# Interface mutations in a nanobody against an AsnC-type protein

A site built from helices and a neighbouring strand asks a binder to satisfy exposed backbone groups, cover nonpolar side chains and accommodate charges within one small area. Here the site belongs to an HTH AsnC-type domain-containing protein from Pseudomonadota, and the binder is a 123-residue nanobody.

Target sequence: MNDLDRTDLKILRELAQDGRLGWRELAERINLTLTPTLRRVRRLEEEGYIQGYAARLDEGRLAGRMIAFVSVTLASQAEDVISRFEEQIALAPEVMSCFLMTGDADYSLRVVVRDLDDYHQFLTRTLTRIPGVAHIKSSFALKSILQRNAPPL

Starting nanobody: QVQLQESGGGLVQAGSSLRLACAATGSIYSVLVMGWYRQAPGKQRGMVAIIFEDGDTEYADSVKGRFTISRDNAKNTVYLQMNSLKPEDTATYYCHARVLTLRGGSFYAYHYWGQGTQVTVSS

Here is the predicted structure of the unmutated complex.
Amino acid sequence: MNDLDRTDLKILRELAQDGRLGWRELAERINLTLTPTLRRVRRLEEEGYIQGYAARLDEGRLAGRMIAFVSVTLASQAEDVISRFEEQIALAPEVMSCFLMTGDADYSLRVVVRDLDDYHQFLTRTLTRIPGVAHIKSSFALKSILQRNAPPL
Amino acid sequence: QVQLQESGGGLVQAGSSLRLACAATGSIYSVLVMGWYRQAPGKQRGMVAIIFEDGDTEYADSVKGRFTISRDNAKNTVYLQMNSLKPEDTATYYCHARVLTLRGGSFYAYHYWGQGTQVTVSS
């Protein structure tokens, strides 16, 4: 059951656009005074609807403009193989996301690198050294069409 | 299509040396890891030595100090210099590689194996 009302959703929409928004300005935008606004924001944080605040960073300028979508198949489904793979992936800063998949491959990774040489080093130093990796298939994004930072609200 | 071809096996007396070679051929973008595994009759296949593209190496404890692995990246060839051979080194030696290939715009990093070359060390 969803406990969010229309005012809560408007707070989430405003903060998703500007997390540094002052509390007075937020209150004005949602047609409340300051105290009830703060009370709602605190509740949204306590209940986990707001998981935190962070700067939006320019990934391409800071990390690299080449995105690889990497499919990984493990040699077995033994729990120790799975756990070791997931542990090692969590330590790799180039990996921006990692999903356990249905279908032919076991995992899908979004990997950000500067160029092909950087991608090659990621394969050599990270993926090929993880025990139990049987197959790796990588494709590169040619163009980023759409990337949202917030769910539909 | 990628193929691995071993050479250099044979029958030798204990204390002798052999040098194995393995060349990877086909549509190869790079060879990420190359190495040698061995299997004696009734035993499981075990790692002997591997060498990464950057030159980092790993050896089985039983061959450290006696075997040296090296690679020529320009020729996609790995070598195993086997010195001070012992009868317990008798096995079929298999070349192994993880090879990066490019097909239809995607990179694939699969494992490949050679057909094996016999090394027999008599006492």
């Amino acid at each position: 059951m969803n406990d969010l009302d229309r005012t809560d959703l408007k707070i989430l929409r405003e903060l998703a656009q500007d997390g540094r928004l002052g509390w007075r300005e937020l209150a004005e935008r949602i047609n409340l005074t300051l105290t009830p606004t703060l009370r709602r924001v605190r509740r949204l944080e306590e209940e986990g609807y707001i998981q935190g605040y962070a700067a939006r960073l320019d990934e391409g300028r800071l990390a690299g403009r080449m995105i690889a979508f990497v499919s990984v198949t493990l040699a077995s489904q033994a729990e120790d193989v799975i756990s070791r793979f997931e542990e090692q992936i969590a330590l790799a800063p180039e990996v921006m996301s990692c999903f356990l998949m249905t279908g032919d491959a076991d995992y899908s990774l979004r990997v950000v690198v500067r160029d092909l040489d950087d991608y090659h080093q990621f394969l050599t130093r990270t993926l090929t050294r993880i025990p139990g990796v049987a197959h790796i298939k990588s494709s590169f994004a040619l163009k980023s069409i759409l990337q949202r930072n917030a769910p539909p609200l | 299509q990628v193929q691995l071809q071993e050479s250099g096996g044979g029958l030798v007396q204990a204390g002798s040396s052999l040098r194995l070679a393995c060349a990877a051929t086909g549509s190869i973008y790079s060879v990420l890891v190359m190495g040698w595994y061995r299997q004696a009759p009734g035993k499981q296949r075990g790692m002997v030595a591997i060498i990464f593209e950057d030159g980092d190496t790993e050896y089985a404890d039983s061959v450290k100090g006696r075997f040296t692995i090296s690679r020529d990246n320009a020729k996609n060839t790995v070598y195993l210099q086997m010195n001070s051979l012992k009868p317990e080194d008798t096995a079929t030696y298999y070349c192994h590689a993880r090879v990066l290939t490019l097909r239809g715009g995607s990179f694939y990093a699969y494992h490949y194996w050679g057909q094996g070359t016999q090394v027999t060390v008599s006492s």

All structures and binding outcomes described here are computed rather than measured. Numbering is sequential along each chain and follows no antibody scheme. Each step mutates the parent, meaning the best design so far.

## Step 1: R98F

In CDR3, R98 rests against target T128 and hydrogen-bonds to the backbone of target V133. Binding is evaluated for R98F, which is predicted to help. F98 gives up the hydrogen bond, keeps T128 and reaches target I136, suggesting that a nonpolar ring suits this spot better than a charge. The variant becomes the parent.

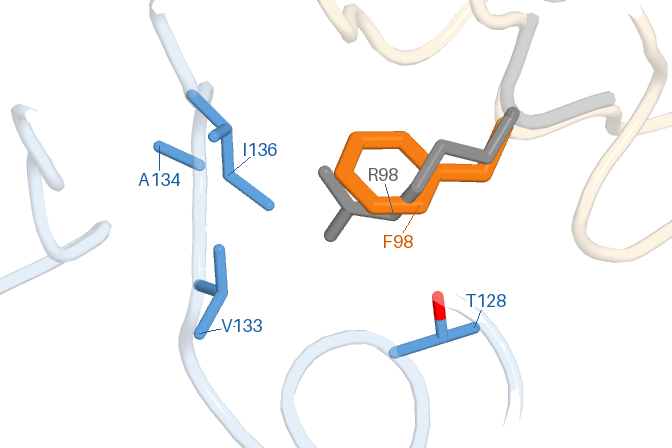
R98F with target T128, V133, A134 and I136, showing the old side chain in gray, the new one in orange and target residues in blue. In every panel, a dashed line is a polar contact in that particular model; the description keeps to bonds found in a majority of the models.

## Step 2: S30R/L100I

S30 in CDR1 hydrogen-bonds to target H120, and L100 in CDR3 lies against target L123. The S30R/L100I variant is expected to lose affinity. R30 still bonds to H120 and also leans on it, but I100 only grazes H120 and L123. Despite new contacts elsewhere, binder E53 loses its bond to H120 and binder A109 its packing against target I136. Either mutation could be responsible, and neither is kept.

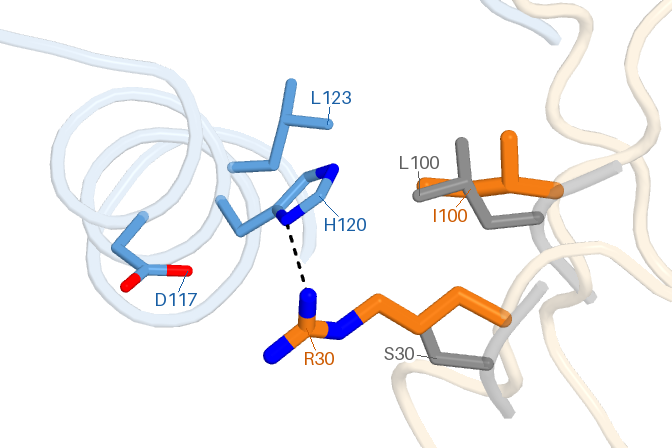
S30R/L100I with target D117, H120 and L123.

## Step 3: L32F/F107W

L32 in CDR1 touches target T128, while F107 in CDR3 meets target L116 and F140 and pairs with the backbone of S138. When L32F/F107W is modeled, the complex is stabilized. F32 spans target H120, L123, T124 and T128. W107 keeps the earlier contacts and adds target Y119, H120 and L123, although binder L100 leaves L123. The larger aromatics probably cover the helical surface more fully, but this step cannot divide the credit. Both are carried forward.

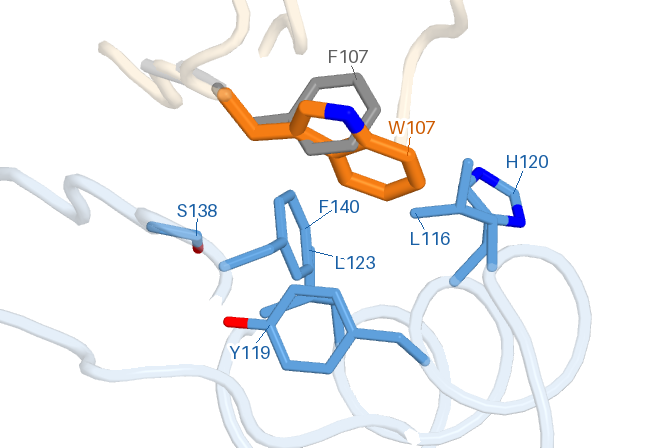
F107W with target L116, Y119, H120, L123, S138 and F140.

## Step 4: F52Y

F52 in CDR2 lies against target R129. Evaluation of F52Y predicts that it neither helps nor hurts binding. Y52 makes the same contact, and its hydroxyl apparently adds nothing useful. The parent keeps F52.

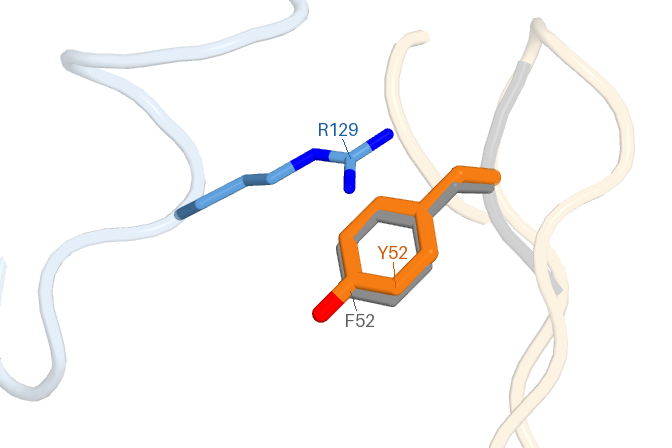
F52Y with target R129.

## Step 5: W107F

Binder W107 touches target L116, Y119, H120, L123 and F140. The W107F reversion is expected to lose affinity. F107 retains the backbone bond to target S138 but no longer reaches H120 or L123. Binder F32 also loses H120, while binder L100 returns to L123. This isolates a benefit of tryptophan when F32 is present, probably because its larger ring system bridges more of the helix. W107 stays.

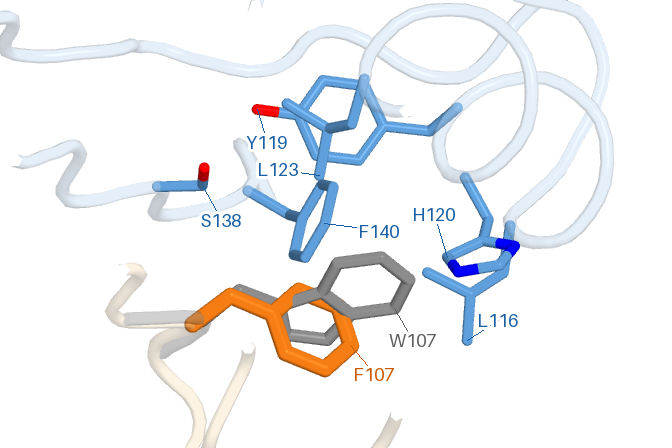
W107F with target L116, Y119, H120, L123, S138 and F140.

## Step 6: S106E

S106 in CDR3 hydrogen-bonds to target S139. When S106E is modeled, the stability of the complex is essentially unaffected. E106 keeps that bond, rests against S139 and forms a salt bridge with target K137. The cost of stripping water from the charges may cancel their attraction. The parent is unchanged.

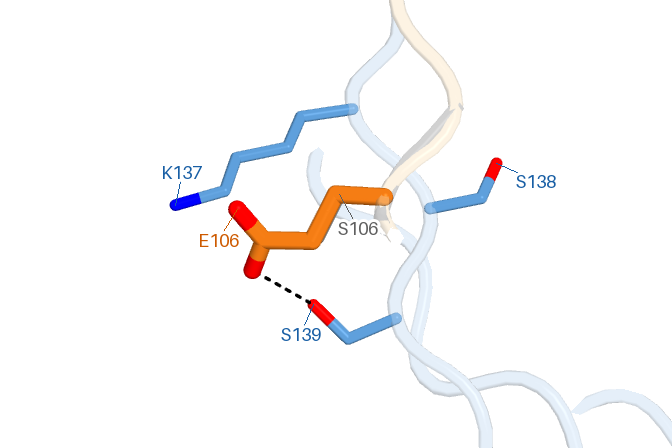
S106E with target K137, S138 and S139.

## Step 7: F52D/D54A

Binder F52 and D54 both engage target R129, through packing and a salt bridge respectively. Binding is evaluated for F52D/D54A, which is predicted to hurt. D52 forms its own salt bridge to R129, but A54 has no lasting target contact. Binder D56 also loses its bridge to R129, and binder E53 its hydrogen bond to target T124. A ring accompanied by acids seems to hold the arginine better, though the two mutations are not separated. Both are discarded.

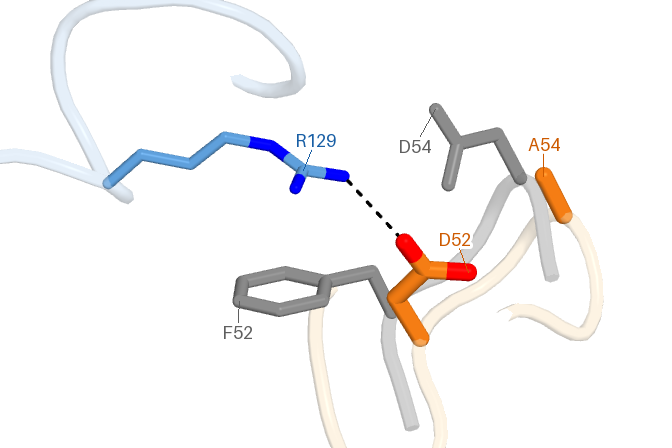
F52D/D54A with target R129.

## Step 8: A109I

A109 in CDR3 touches target I136 and pairs with its backbone. The A109I variant is expected to keep the affinity of the parent. I109 preserves these interactions and extends to target L123 and T128. The contacts do not explain why this extra packing brings no gain. A109 is retained.

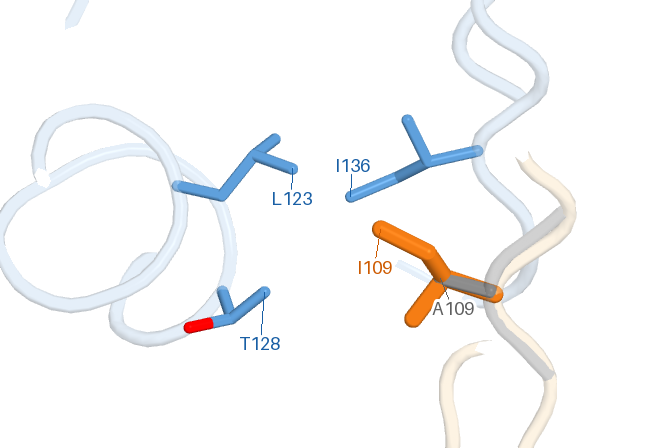
A109I with target L123, T128 and I136.

## Step 9: Y108L

Y108 in CDR3 lies along target K137. When Y108L is modeled, the complex is destabilized. L108 still touches K137, so the contact partners alone offer no explanation. A flat aromatic face may support the long lysine side chain better than a branched one does. Y108 stays.

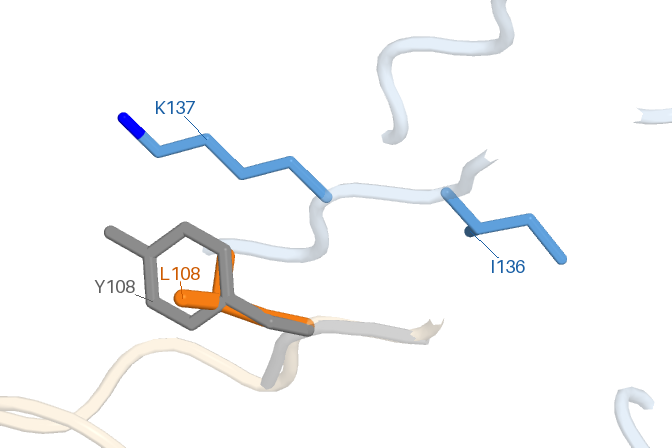
Y108L with target I136 and K137.

## Step 10: Y110E

Y110 in CDR3 rests on target H135. Evaluation of Y110E predicts that it helps binding. E110 maintains the packing and adds a hydrogen bond to H135. A carboxylate can accept a hydrogen bond from an imidazole, which plausibly makes it the better partner. This variant becomes the parent.

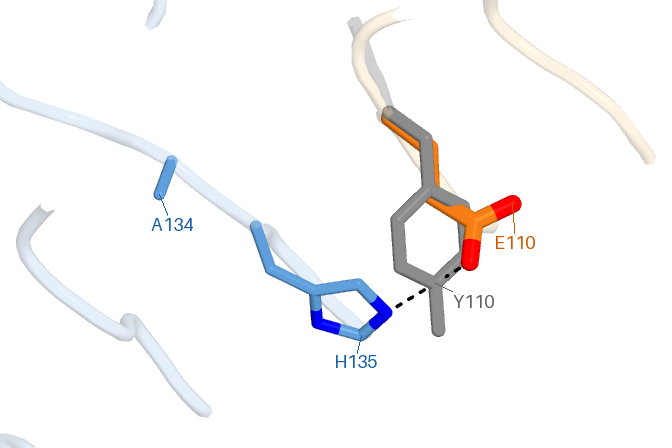
Y110E with target A134 and H135.

## Step 11: S106E with E110 present

Binder S106 still hydrogen-bonds to target S139 in the new parent. The S106E variant is expected to match the parent's affinity. E106 again holds S139 and bridges to target K137, suggesting that this ion pair brings little net benefit in either background. It is not adopted.

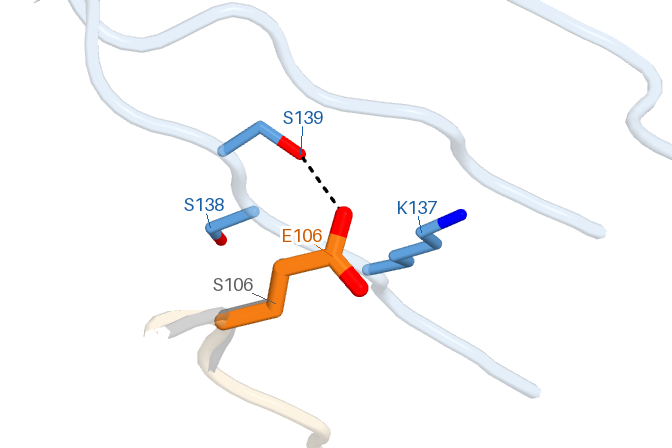
S106E beside target K137, S138 and S139.

## Step 12: F52Y with E110 present

Binder F52 continues to lean on target R129. When F52Y is modeled here, the complex is about as stable as before. Y52 reproduces the contact, consistent with the shared ring doing the work. F52 remains.

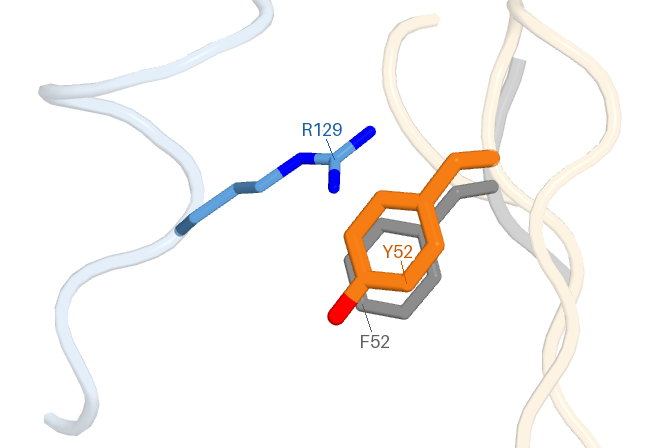
F52Y beside target R129.

## Step 13: D56E

D56 in CDR2 forms a salt bridge with target R129. Binding is evaluated for D56E, which has no clear predicted effect. E56 keeps the bridge, and the flexible side chains presumably absorb the extra methylene. The parent keeps D56.

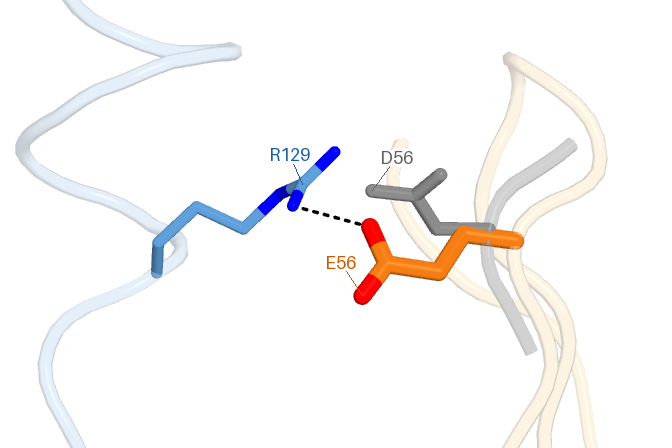
D56E with target R129.

## Step 14: F52Y/D56E

Binder F52 and D56 offer target R129 a ring and a negative charge. The F52Y/D56E variant is expected to retain the parent's affinity. Y52 and E56 make the same kinds of contact, so combining these conservative changes appears to reveal no cooperation. Neither is carried forward.

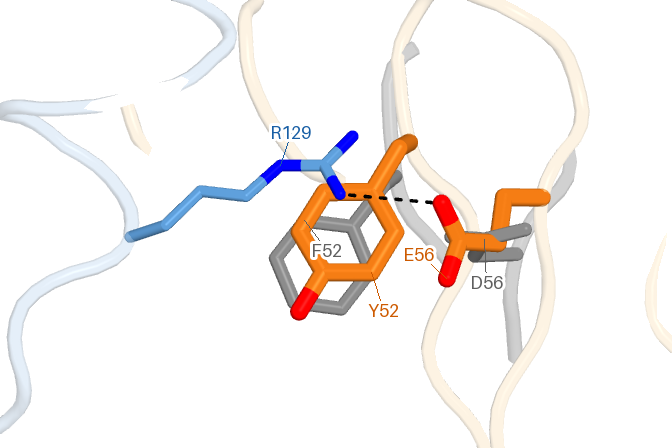
F52Y/D56E with target R129.

## Step 15: F52Y/S106E

Binder F52 touches target R129, while binder S106 bonds to target S139. When F52Y/S106E is modeled, stability is essentially unchanged. Y52 stays against R129, and E106 keeps S139 while pairing with target K137. The mutations act on separate parts of the site and probably remain as neutral together as apart. The parent stands.

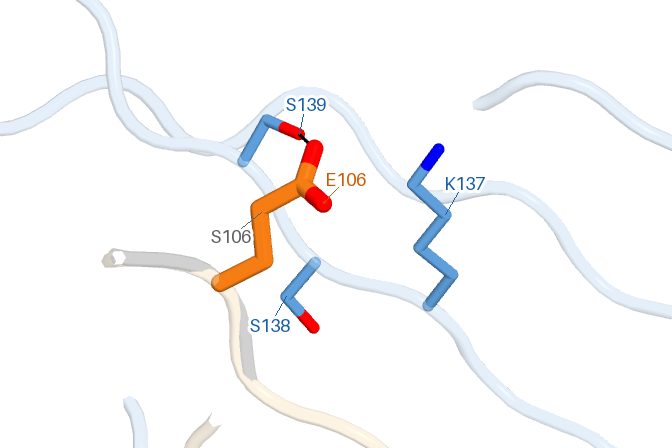
S106E with target K137, S138 and S139.

## The resulting design: L32F/R98F/F107W/Y110E

The best design is the one produced in step 10, and its predicted binding is far better than that of the starting nanobody. Its interface is modeled with confidence.

Final nanobody: QVQLQESGGGLVQAGSSLRLACAATGSIYSVFVMGWYRQAPGKQRGMVAIIFEDGDTEYADSVKGRFTISRDNAKNTVYLQMNSLKPEDTATYYCHAFVLTLRGGSWYAEHYWGQGTQVTVSS

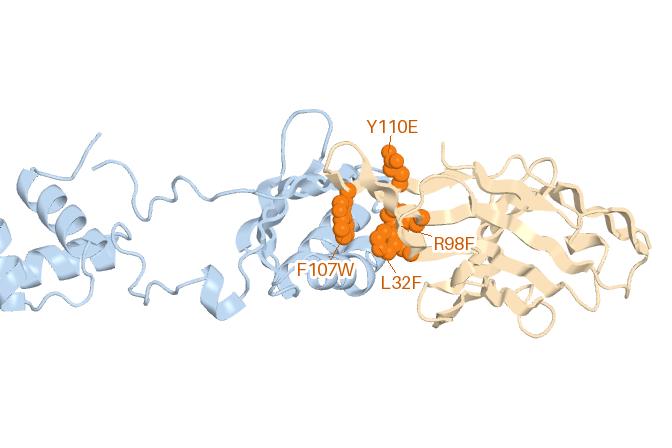
The whole final complex, with the target in pale blue, the binder in pale orange and side chains that differ from the start as orange spheres.

## What the target wants from a binder

The predictions favor aromatic coverage of the target's helical surface. Binder W107 reaches from L116, Y119, H120 and L123 across to F140, while binder F98 replaces a charge beside T128. Binder F32 covers H120, L123, T124 and T128, although its individual contribution is untested.

Along the target strand, the favored design pairs the backbone of binder residues 107 and 109 with S138 and I136. It places tyrosine at binder position 108 against K137, and glutamate at 110 to hydrogen-bond with H135. Around target R129, the models accept phenylalanine or tyrosine at binder position 52, alongside D54 and either acid at 56.

The predictions disfavor shrinking W107 to phenylalanine, exchanging Y108 for leucine, and the pairs F52D/D54A and S30R/L100I. Added contacts alone are not enough: neither a salt bridge from binder position 106 nor extra bulk at 109 improves computed binding.